Side-chain replacements in an antibody Fv modelled against a Bacteroidota cupin

A tryptophan on a strand near the C terminus is the landmark of this site on the target, a cupin from Bacteroidota. The site also takes in other strands and a loop rich in charged residues. Every structure and binding outcome described here is computed, and none is measured.

Target sequence: MLIFDSERCDRTLFTGNAYNTGLVDADSVFTTAVGNVYFEPGARSNWHSHPAGQILIITDGVGYHQIEGRPVEIIKKGDVIKCPPNVRHWHGASADVGLQQLYIVPNTEKGIVNWNEAVTDKLYKSVQ

Starting Fv: VH: QITLKESGPTLVKPTQTLTLTCTFSGFSISTGVRRSSWIRQPPGKALEWLASIFELNYKVYNPSLKSRLTVTKDTSKNQVVLTMTNMDPVDTATYYCARAGDGGFDYWGQGTLVTVSS VL: DIQMTQSPSSLSTSVGDRVTITCRASQDVDRFLAWYQQKPGKAPKLLIYDITTLESGVASRFSGSGSGTDFTFTISSLQPEDVATYFCQQSNNFTVTFGQGTKLEIK

Backbone model:
């Protein structure tokens, strides 16, 4: 299992410990942001949305993904998730197993991300 | 060792636009991995947060000042830049840049005093 | 907009005394509460984050407690080098608000 050199994510955007590595910084030529996030067991992002959508590629572990208004889905190594533009979602590791993922944000000239509230322990623990 | 240093003009006339630059050393600001912020302190008064930039260029502004503020980053120069329009004598303050650690701002620049007068 | 109100605004006490400073938020700030020390002419120094967690290298005589909207900062035994202004700070909902400060002096 390979983990990039990483930095702990801001605690106002994530619950628990998550570690981000920026891989591609979007610019006028490469209008795409790419990075890697490792979530420790129990860690997850806040609710958030992407004006141009987001692609997640799960490279290791087991976790959860939820689009607002839909049931939580289990995500695992090998899964590819597309979150549509401007839809609130969250993702993170399962309670017992960490999650490693690449994220890809395309068309960054349209905006990259809008962060919302934390995913409560109540919601997180409601996953069966 | 992570250090932050503010740079920019120390004297600005009313109505002009202030541009301040925070240069990071010992740390690369790539996709906004940690919250970087501008905070000011008028002489003898409380600290006032102005703006933050997070990973992936997510930006948050003090609501009372939002129309006057823009924060950006320049990863090629390892810099975060604040622009504040329509300066007024009440904006005279020491301007700090700061970076969040595990839960608070654990790295601060030394600050730069900006005086707004005719 | 979340307002942070500190009490007292100033405090004069003796070396060795226990010092207590309180901070009240106008809304619940969850765990996103920090305490800073600032000496004249210097940038603030982070002492405590997440209400109770001591920043690395900070003396054990400093502590924090509280929840929701009411928070307390304590110096268990005041030392001469603790003369400073102390601030609370919240960052719930991404915005940042500082308390107005408490100036601590030795009698």
């Amino acid at each position: 299992m390979l983990i990039f050199d990483s930095e702990r994510c801001d605690r106002t955007l994530f619950t628990g410990n998550a570690y981000n590595t920026g891989l591609v910084d979007a610019d006028s030529v490469f209008t795409t942001a790419v990075g890697n996030v490792y979530f420790e067991p129990g860690a997850r992002s806040n609710w958030h949305s992407h004006p141009a959508g987001q692609i997640l590629i799960i490279t290791d572990g087991v976790g959860y993904h939820q689009i607002e208004g839909r049931p939580v889905e289990i995500i695992k190594k090998g899964d590819v998730i597309k979150c549509p533009p401007n839809v609130r979602h969250w993702h993170g590791a399962s309670a017992d197993v960490g999650l490693q993922q690449l994220y890809i944000v395309p068309n960054t000239e349209k905006g990259i991300v809008n962060w919302n509230e934390a995913v409560t322990d109540k919601l997180y623990k409601s996953v069966q | 060792q992570i250090t932050l240093k503010e740079s920019g003009p120390t004297l600005v006339k009313p109505t002009q636009t202030l541009t301040l630059t925070c240069t990071f050393s010992g740390f690369s600001i790539s996709t906004g991995v940690r919250r970087s912020s501008w905070i000011r302190q008028p002489p003898g008064k409380a600290l006032e947060w102005l703006a933050s930039i997070f990973e992936l260029n997510y930006k948050v502004y003090n609501p009372s000042l939002k129309s006057r503020l823009t924060v950006t980053k320049d990863t090629s120069k390892n810099q975060v830049v604040l622009t504040m329009t329509n300066m007024d004598p009440v904006d005279t303050a020491t301007y700090y840049c700061a970076r969040a650690g595990d839960g608070g701002f654990d790295y601060w620049g030394q600050g730069t005093l900006v005086t707004v007068s005719s | 907009d979340i307002q942070m109100t500190q009490s007292p605004s100033s405090l004069s006490t003796s070396v060795g005394d226990r010092v207590t400073i309180t901070c009240r938020a106008s809304q619940d700030v969850d765990r996103f509460l920090a305490w800073y020390q600032q000496k004249p002419g210097k940038a603030p120094k982070l002492l405590i984050y997440d209400i109770t967690t001591l920043e690395s290298g900070v003396a054990s005589r400093f502590s924090g407690s509280g929840s929701g909207t009411d928070f307390t900062f304590t110096i268990s035994s005041l030392q001469p080098e603790d003369v400073a202004t102390y601030f609370c700070q919240q960052s719930n909902n991404f915005t940042v608000t500082f308390g107005q400060g408490t100036k601590l002096e030795i009698k």

Residues are numbered sequentially along each chain, not by an antibody convention. Binder residues are labelled heavy-chain or light-chain, and each candidate is compared with the incumbent, the best design up to that point.

(1) Heavy-chain Leu56Met is predicted to be deleterious. The CDR-H2 leucine rests against target Tyr103 and Ile112, whereas the methionine candidate cannot be placed reliably. A longer, more flexible side chain may fit this hydrophobic patch less snugly.

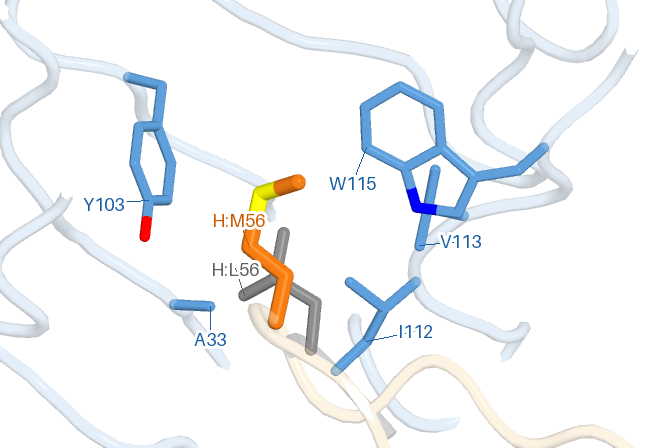
Heavy-chain Leu56Met, with the old side chain in gray, the new one in orange and target residues, including Tyr103 and Ile112, in blue. Dashes in these pictures mark polar contacts in a single prediction; the text follows the consensus of the predictions, so the two can differ.

(2) Heavy-chain Leu56Ile is far inferior by the score. No dependable pose shows what becomes of the contacts with target Tyr103 and Ile112. Isoleucine has leucine's size but branches nearer the backbone, which suggests that shape matters here beyond hydrophobicity. Leucine stays.

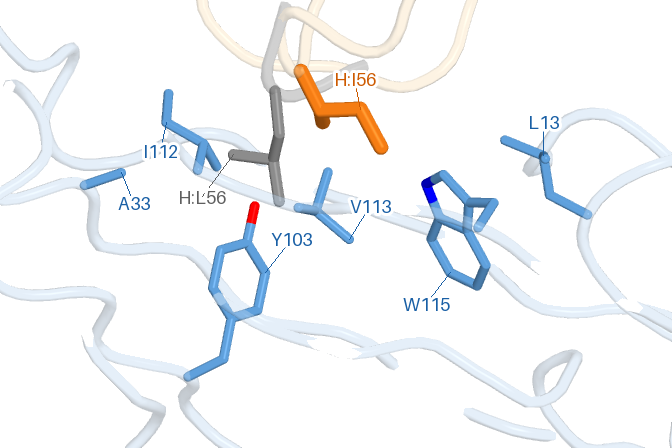
Heavy-chain Leu56Ile beside target Tyr103, Ile112 and Val113.

(3) In CDR-H3, heavy-chain Asp102Glu is predicted to be harmful. Aspartate forms a salt bridge with target Arg8. Glutamate keeps the charge but leaves the complex uncertain, perhaps because its extra methylene misplaces the carboxylate.

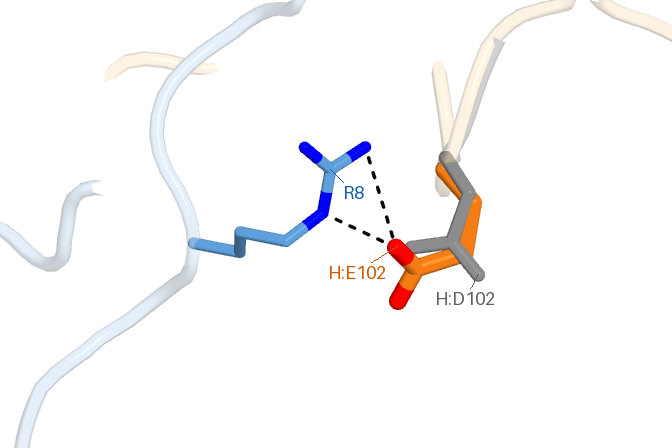
Heavy-chain Asp102Glu with target Arg8.

(4) The charge reversal heavy-chain Arg35Glu is predicted to be strongly deleterious. This CDR-H1 arginine hydrogen-bonds to target Asp10 through its backbone, which glutamate could in principle also do. The candidate has no trustworthy pose, so repulsion from that aspartate is only a plausible explanation.

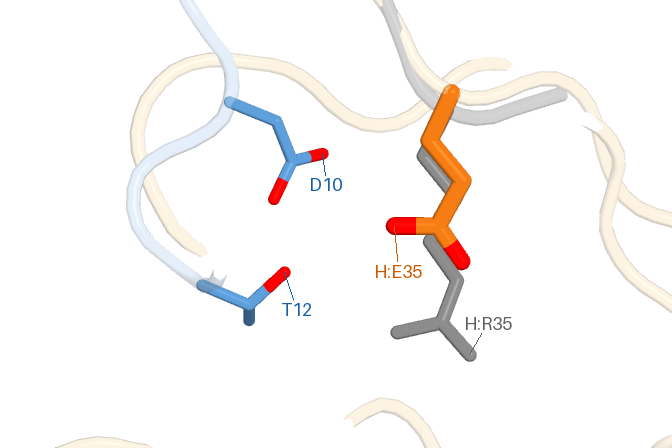
Heavy-chain Arg35Glu, laid onto the incumbent's pose, near target Asp10 and Thr12.

(5) By the score, heavy-chain Asn57Gly is inferior. The asparagine only grazes target Ile112, and the glycine candidate is not convincingly docked. So slight a contact explains little, although glycine may loosen CDR-H2.

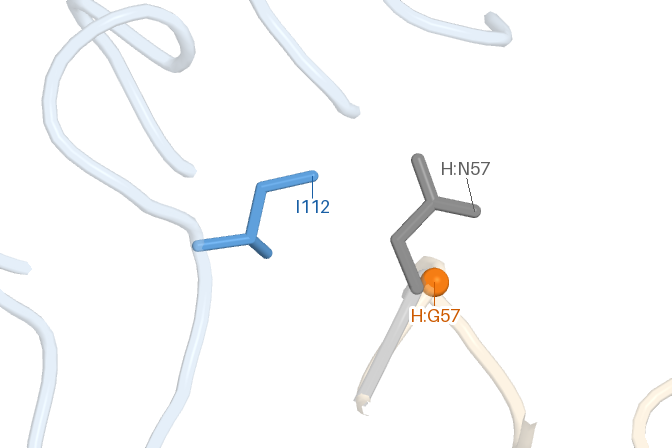
Heavy-chain Asn57Gly next to target Ile112.

(6) Heavy-chain Glu55Tyr, in CDR-H2, is predicted to be harmful. Glutamate lies just within reach of target Cys9, Phe14 and Asn20, and with tyrosine the binding mode becomes unclear. A rigid ring may be too bulky for this space. The starting design remains the incumbent.

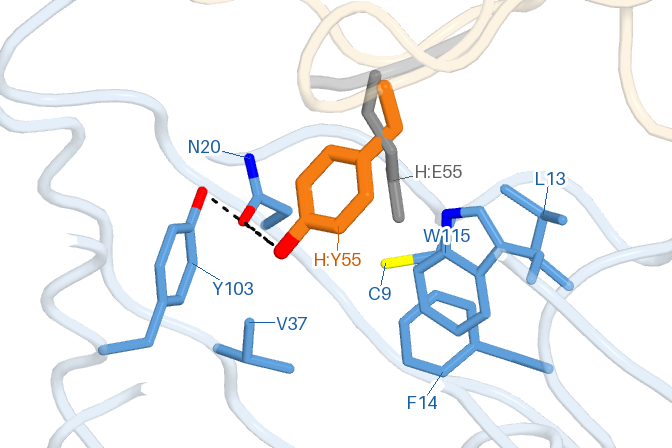
Heavy-chain Glu55Tyr among target Cys9, Leu13, Phe14 and Asn20.

(7) Heavy-chain Tyr58Trp is predicted to be beneficial and is carried forward. The CDR-H2 tyrosine lies along target Val113, Asn114 and Trp115, hydrogen-bonding to the backbone of the last. Tryptophan gives up that bond and the target Asn114 contact, keeps the other packing and reaches target Leu13. Broader nonpolar coverage appears to outweigh the lost bond.

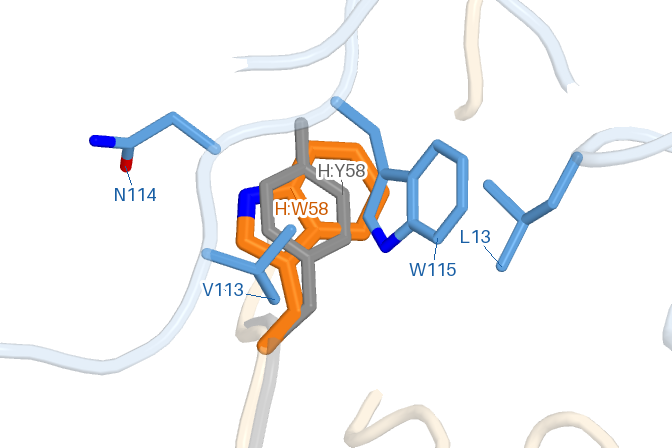
Heavy-chain Tyr58Trp with target Leu13, Val113, Asn114 and Trp115.

(8) Light-chain Asn92Ser is predicted to be neutral. Neither residue at this CDR-L3 position engages the target steadily. Elsewhere, heavy-chain Leu56 loses its contact with target Tyr103 at no evident cost. The incumbent stands.

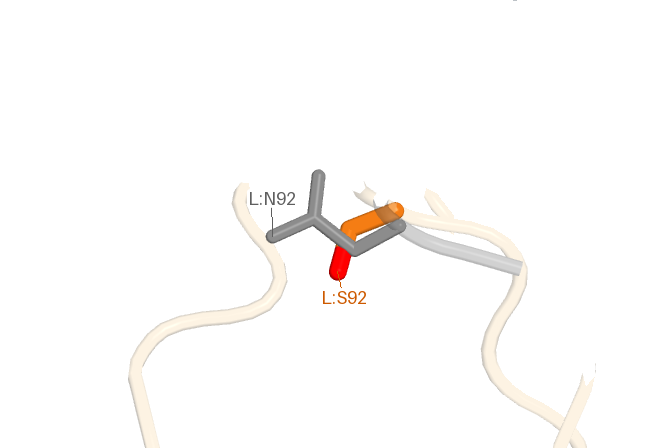
Light-chain Asn92Ser, with no target residue near enough to draw.

(9) In CDR-H1, heavy-chain Arg34Trp is predicted to be harmless but offers no gain and is not kept. Arginine lies against target Arg8 and hydrogen-bonds to its backbone, while tryptophan makes no lasting contact. The salt bridge from heavy-chain Arg99 to target Glu7 also disappears. Relief of repulsion with target Arg8 may offset these losses.

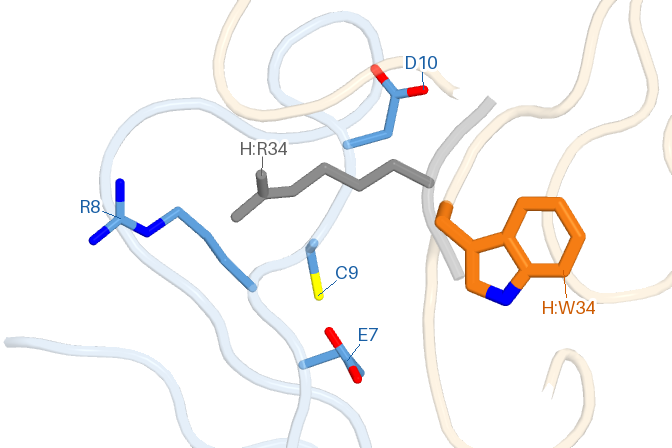
Heavy-chain Arg34Trp alongside target Glu7, Arg8, Cys9 and Asp10.

(10) Light-chain Arg31Gln is about level with the incumbent by the score and is set aside. The CDR-L1 arginine hydrogen-bonds to the backbone of target Arg11 but brings two positive charges together. Glutamine does neither, so the effects may cancel.

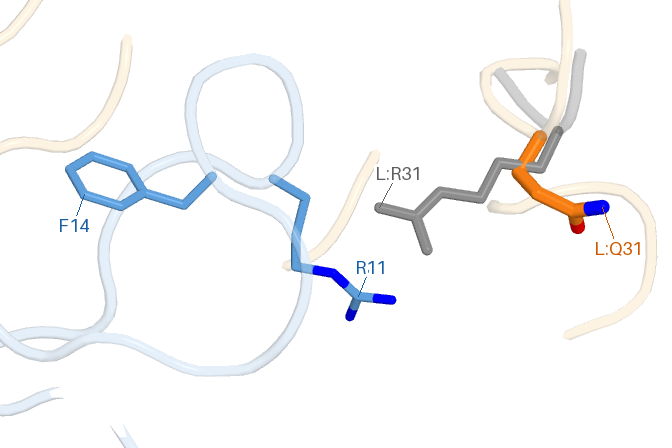
Light-chain Arg31Gln near target Arg11 and Phe14.

(11) Heavy-chain Gly32Glu is predicted to be very harmful. The CDR-H1 glycine makes only glancing contact with target Glu7, and the replacement yields no credible complex. The new carboxylate could repel that glutamate, or the loop may need a backbone geometry that favors glycine.

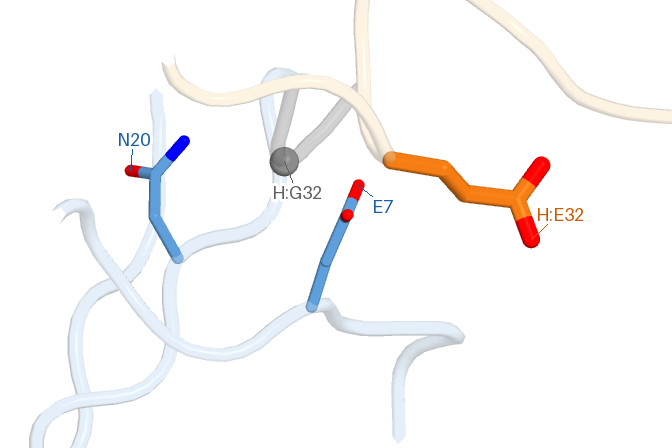
Heavy-chain Gly32Glu, superimposed on the incumbent's pose, with target Glu7 and Asn20.

(12) Heavy-chain Val33Ser is superior by the score and joins the incumbent. Both residues merely brush target Glu7, so direct contact does not explain the gain. Elsewhere, heavy-chain Trp58 gains packing with target Asn114, and heavy-chain Asp102 takes over from heavy-chain Arg34 in packing against target Arg8. The small polar side chain may let CDR-H1 settle differently.

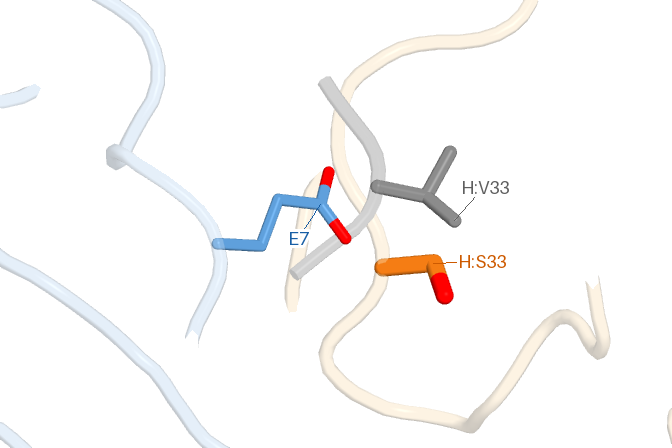
Heavy-chain Val33Ser beside target Glu7.

(13) Heavy-chain Glu55Met is predicted to be helpful and is retained. In the incumbent, glutamate rests on target Leu13, and methionine extends this contact to target Phe14 and Asn20. In CDR-H1, heavy-chain Ser30 now meets target Asp25, and heavy-chain Thr31 settles against target Gly22 with a hydrogen bond between their backbones. A flexible, uncharged side chain probably suits this partly nonpolar space better than either a carboxylate or tyrosine's stiff ring.

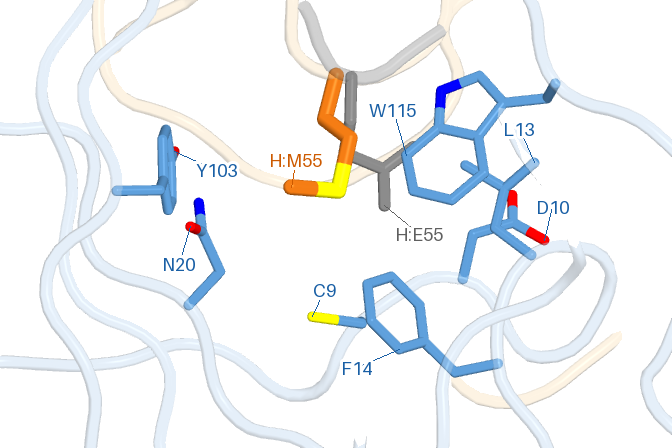
Heavy-chain Glu55Met among target Leu13, Phe14 and Asn20.

(14) Heavy-chain Phe27Leu is predicted to be severely deleterious. The phenylalanine lies against target Glu7, and the leucine candidate finds no well-defined pose. The ring may provide a broad contact face or brace CDR-H1 in a way that leucine cannot.

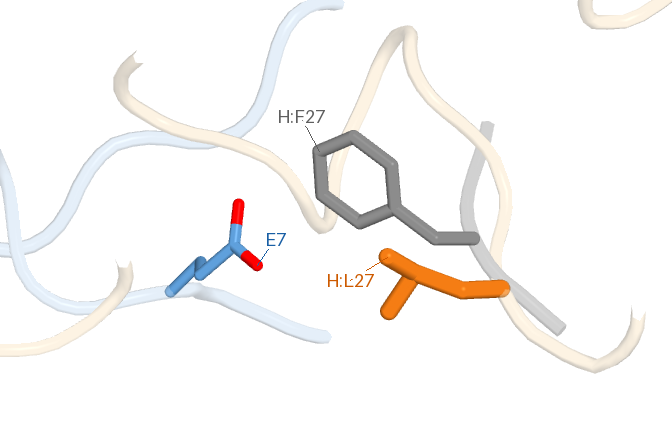
Heavy-chain Phe27Leu, overlaid on the incumbent's pose, with target Glu7.

(15) Heavy-chain Asp106Ala, in CDR-H3, is predicted to be neutral and is not adopted. Neither residue holds a contact with the target, which may explain the tolerance. Target Asp10 gains a hydrogen bond from the backbone of heavy-chain Arg35 and loses packing with heavy-chain Phe54.

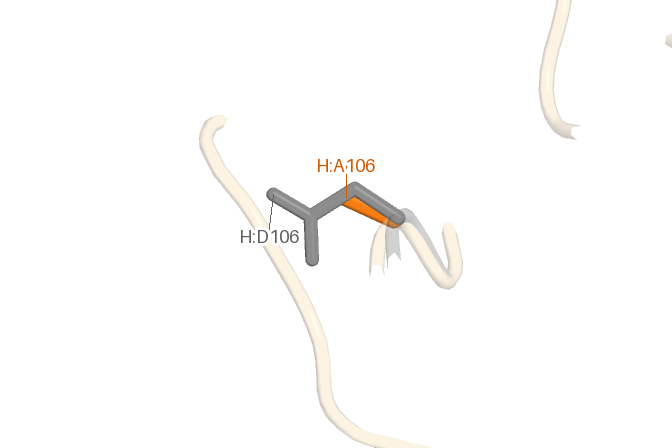
Heavy-chain Asp106Ala, with no target residue within drawing range.

(16) Light-chain Asn92Ser, now made in the current incumbent, is again neither superior nor inferior by the score. The position still lacks a stable target contact with either residue, and asparagine remains.

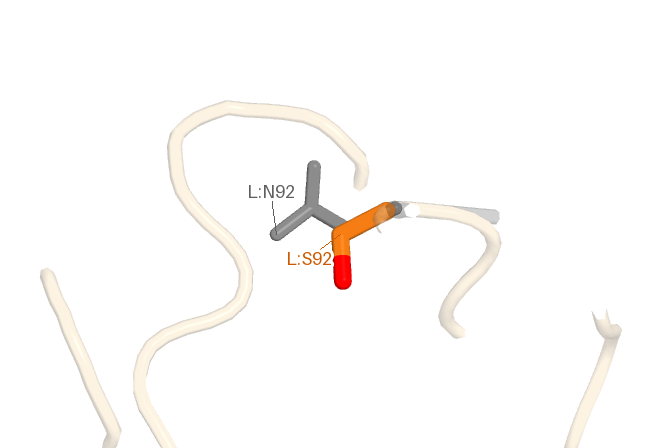
Light-chain Asn92Ser, with no target residue close enough to appear.

(17) Light-chain Asp50Thr is predicted to be neutral, leaving the incumbent unchanged. The CDR-L2 aspartate forms a salt bridge with target Arg11, which threonine scarcely reaches. The bridge seems to add little, perhaps because water competes well for both charges.

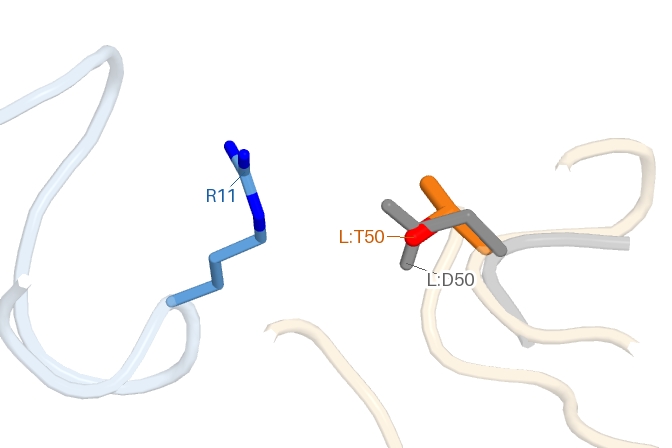
Light-chain Asp50Thr next to target Arg11.

The best design overall is candidate 13, which carries heavy-chain Val33Ser/Glu55Met/Tyr58Trp and an unchanged light chain. It is far superior to the start by the score, and its interface is predicted with confidence.

Final Fv: VH: QITLKESGPTLVKPTQTLTLTCTFSGFSISTGSRRSSWIRQPPGKALEWLASIFMLNWKVYNPSLKSRLTVTKDTSKNQVVLTMTNMDPVDTATYYCARAGDGGFDYWGQGTLVTVSS VL: DIQMTQSPSSLSTSVGDRVTITCRASQDVDRFLAWYQQKPGKAPKLLIYDITTLESGVASRFSGSGSGTDFTFTISSLQPEDVATYFCQQSNNFTVTFGQGTKLEIK

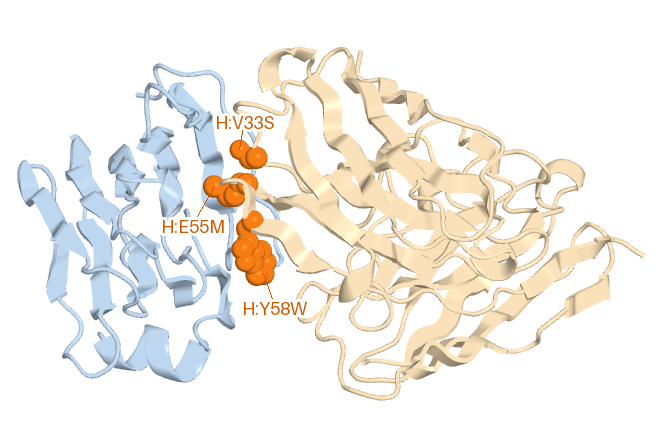
The final complex, with the target in pale blue, the binder in pale orange and the side chains of heavy-chain Val33Ser/Glu55Met/Tyr58Trp as orange spheres.

The predictions favor a binder that covers the nonpolar surface around target Leu13 and Trp115 with a closely fitted CDR-H2. Among the residues tried, this means tryptophan at heavy-chain position 58, flexible methionine at 55, and leucine at 56 against target Tyr103 and Ile112. Heavy-chain Phe54 and light-chain Phe32 and Phe94 add aromatic packing along target Asp10 to Leu13, although no replacement tests them.

At the target's charged loop, the models prefer the ring of heavy-chain Phe27 against target Glu7 and the short carboxylate of heavy-chain Asp102 at target Arg8. They also favor small residues within CDR-H1, namely heavy-chain Gly32 and Ser33. In the final model, that serine hydrogen-bonds to target Glu7 and Asn20.

The replacements to avoid, by these predictions, are glutamate at heavy-chain positions 32 and 35, tyrosine at 55, glycine at 57, and the seemingly conservative exchanges tried at 27, 56 and 102. The polar contacts of heavy-chain Arg34 and light-chain Arg31 and Asp50 can each be given up singly with little computed effect, so a salt bridge or hydrogen bond alone does not mark a position as essential.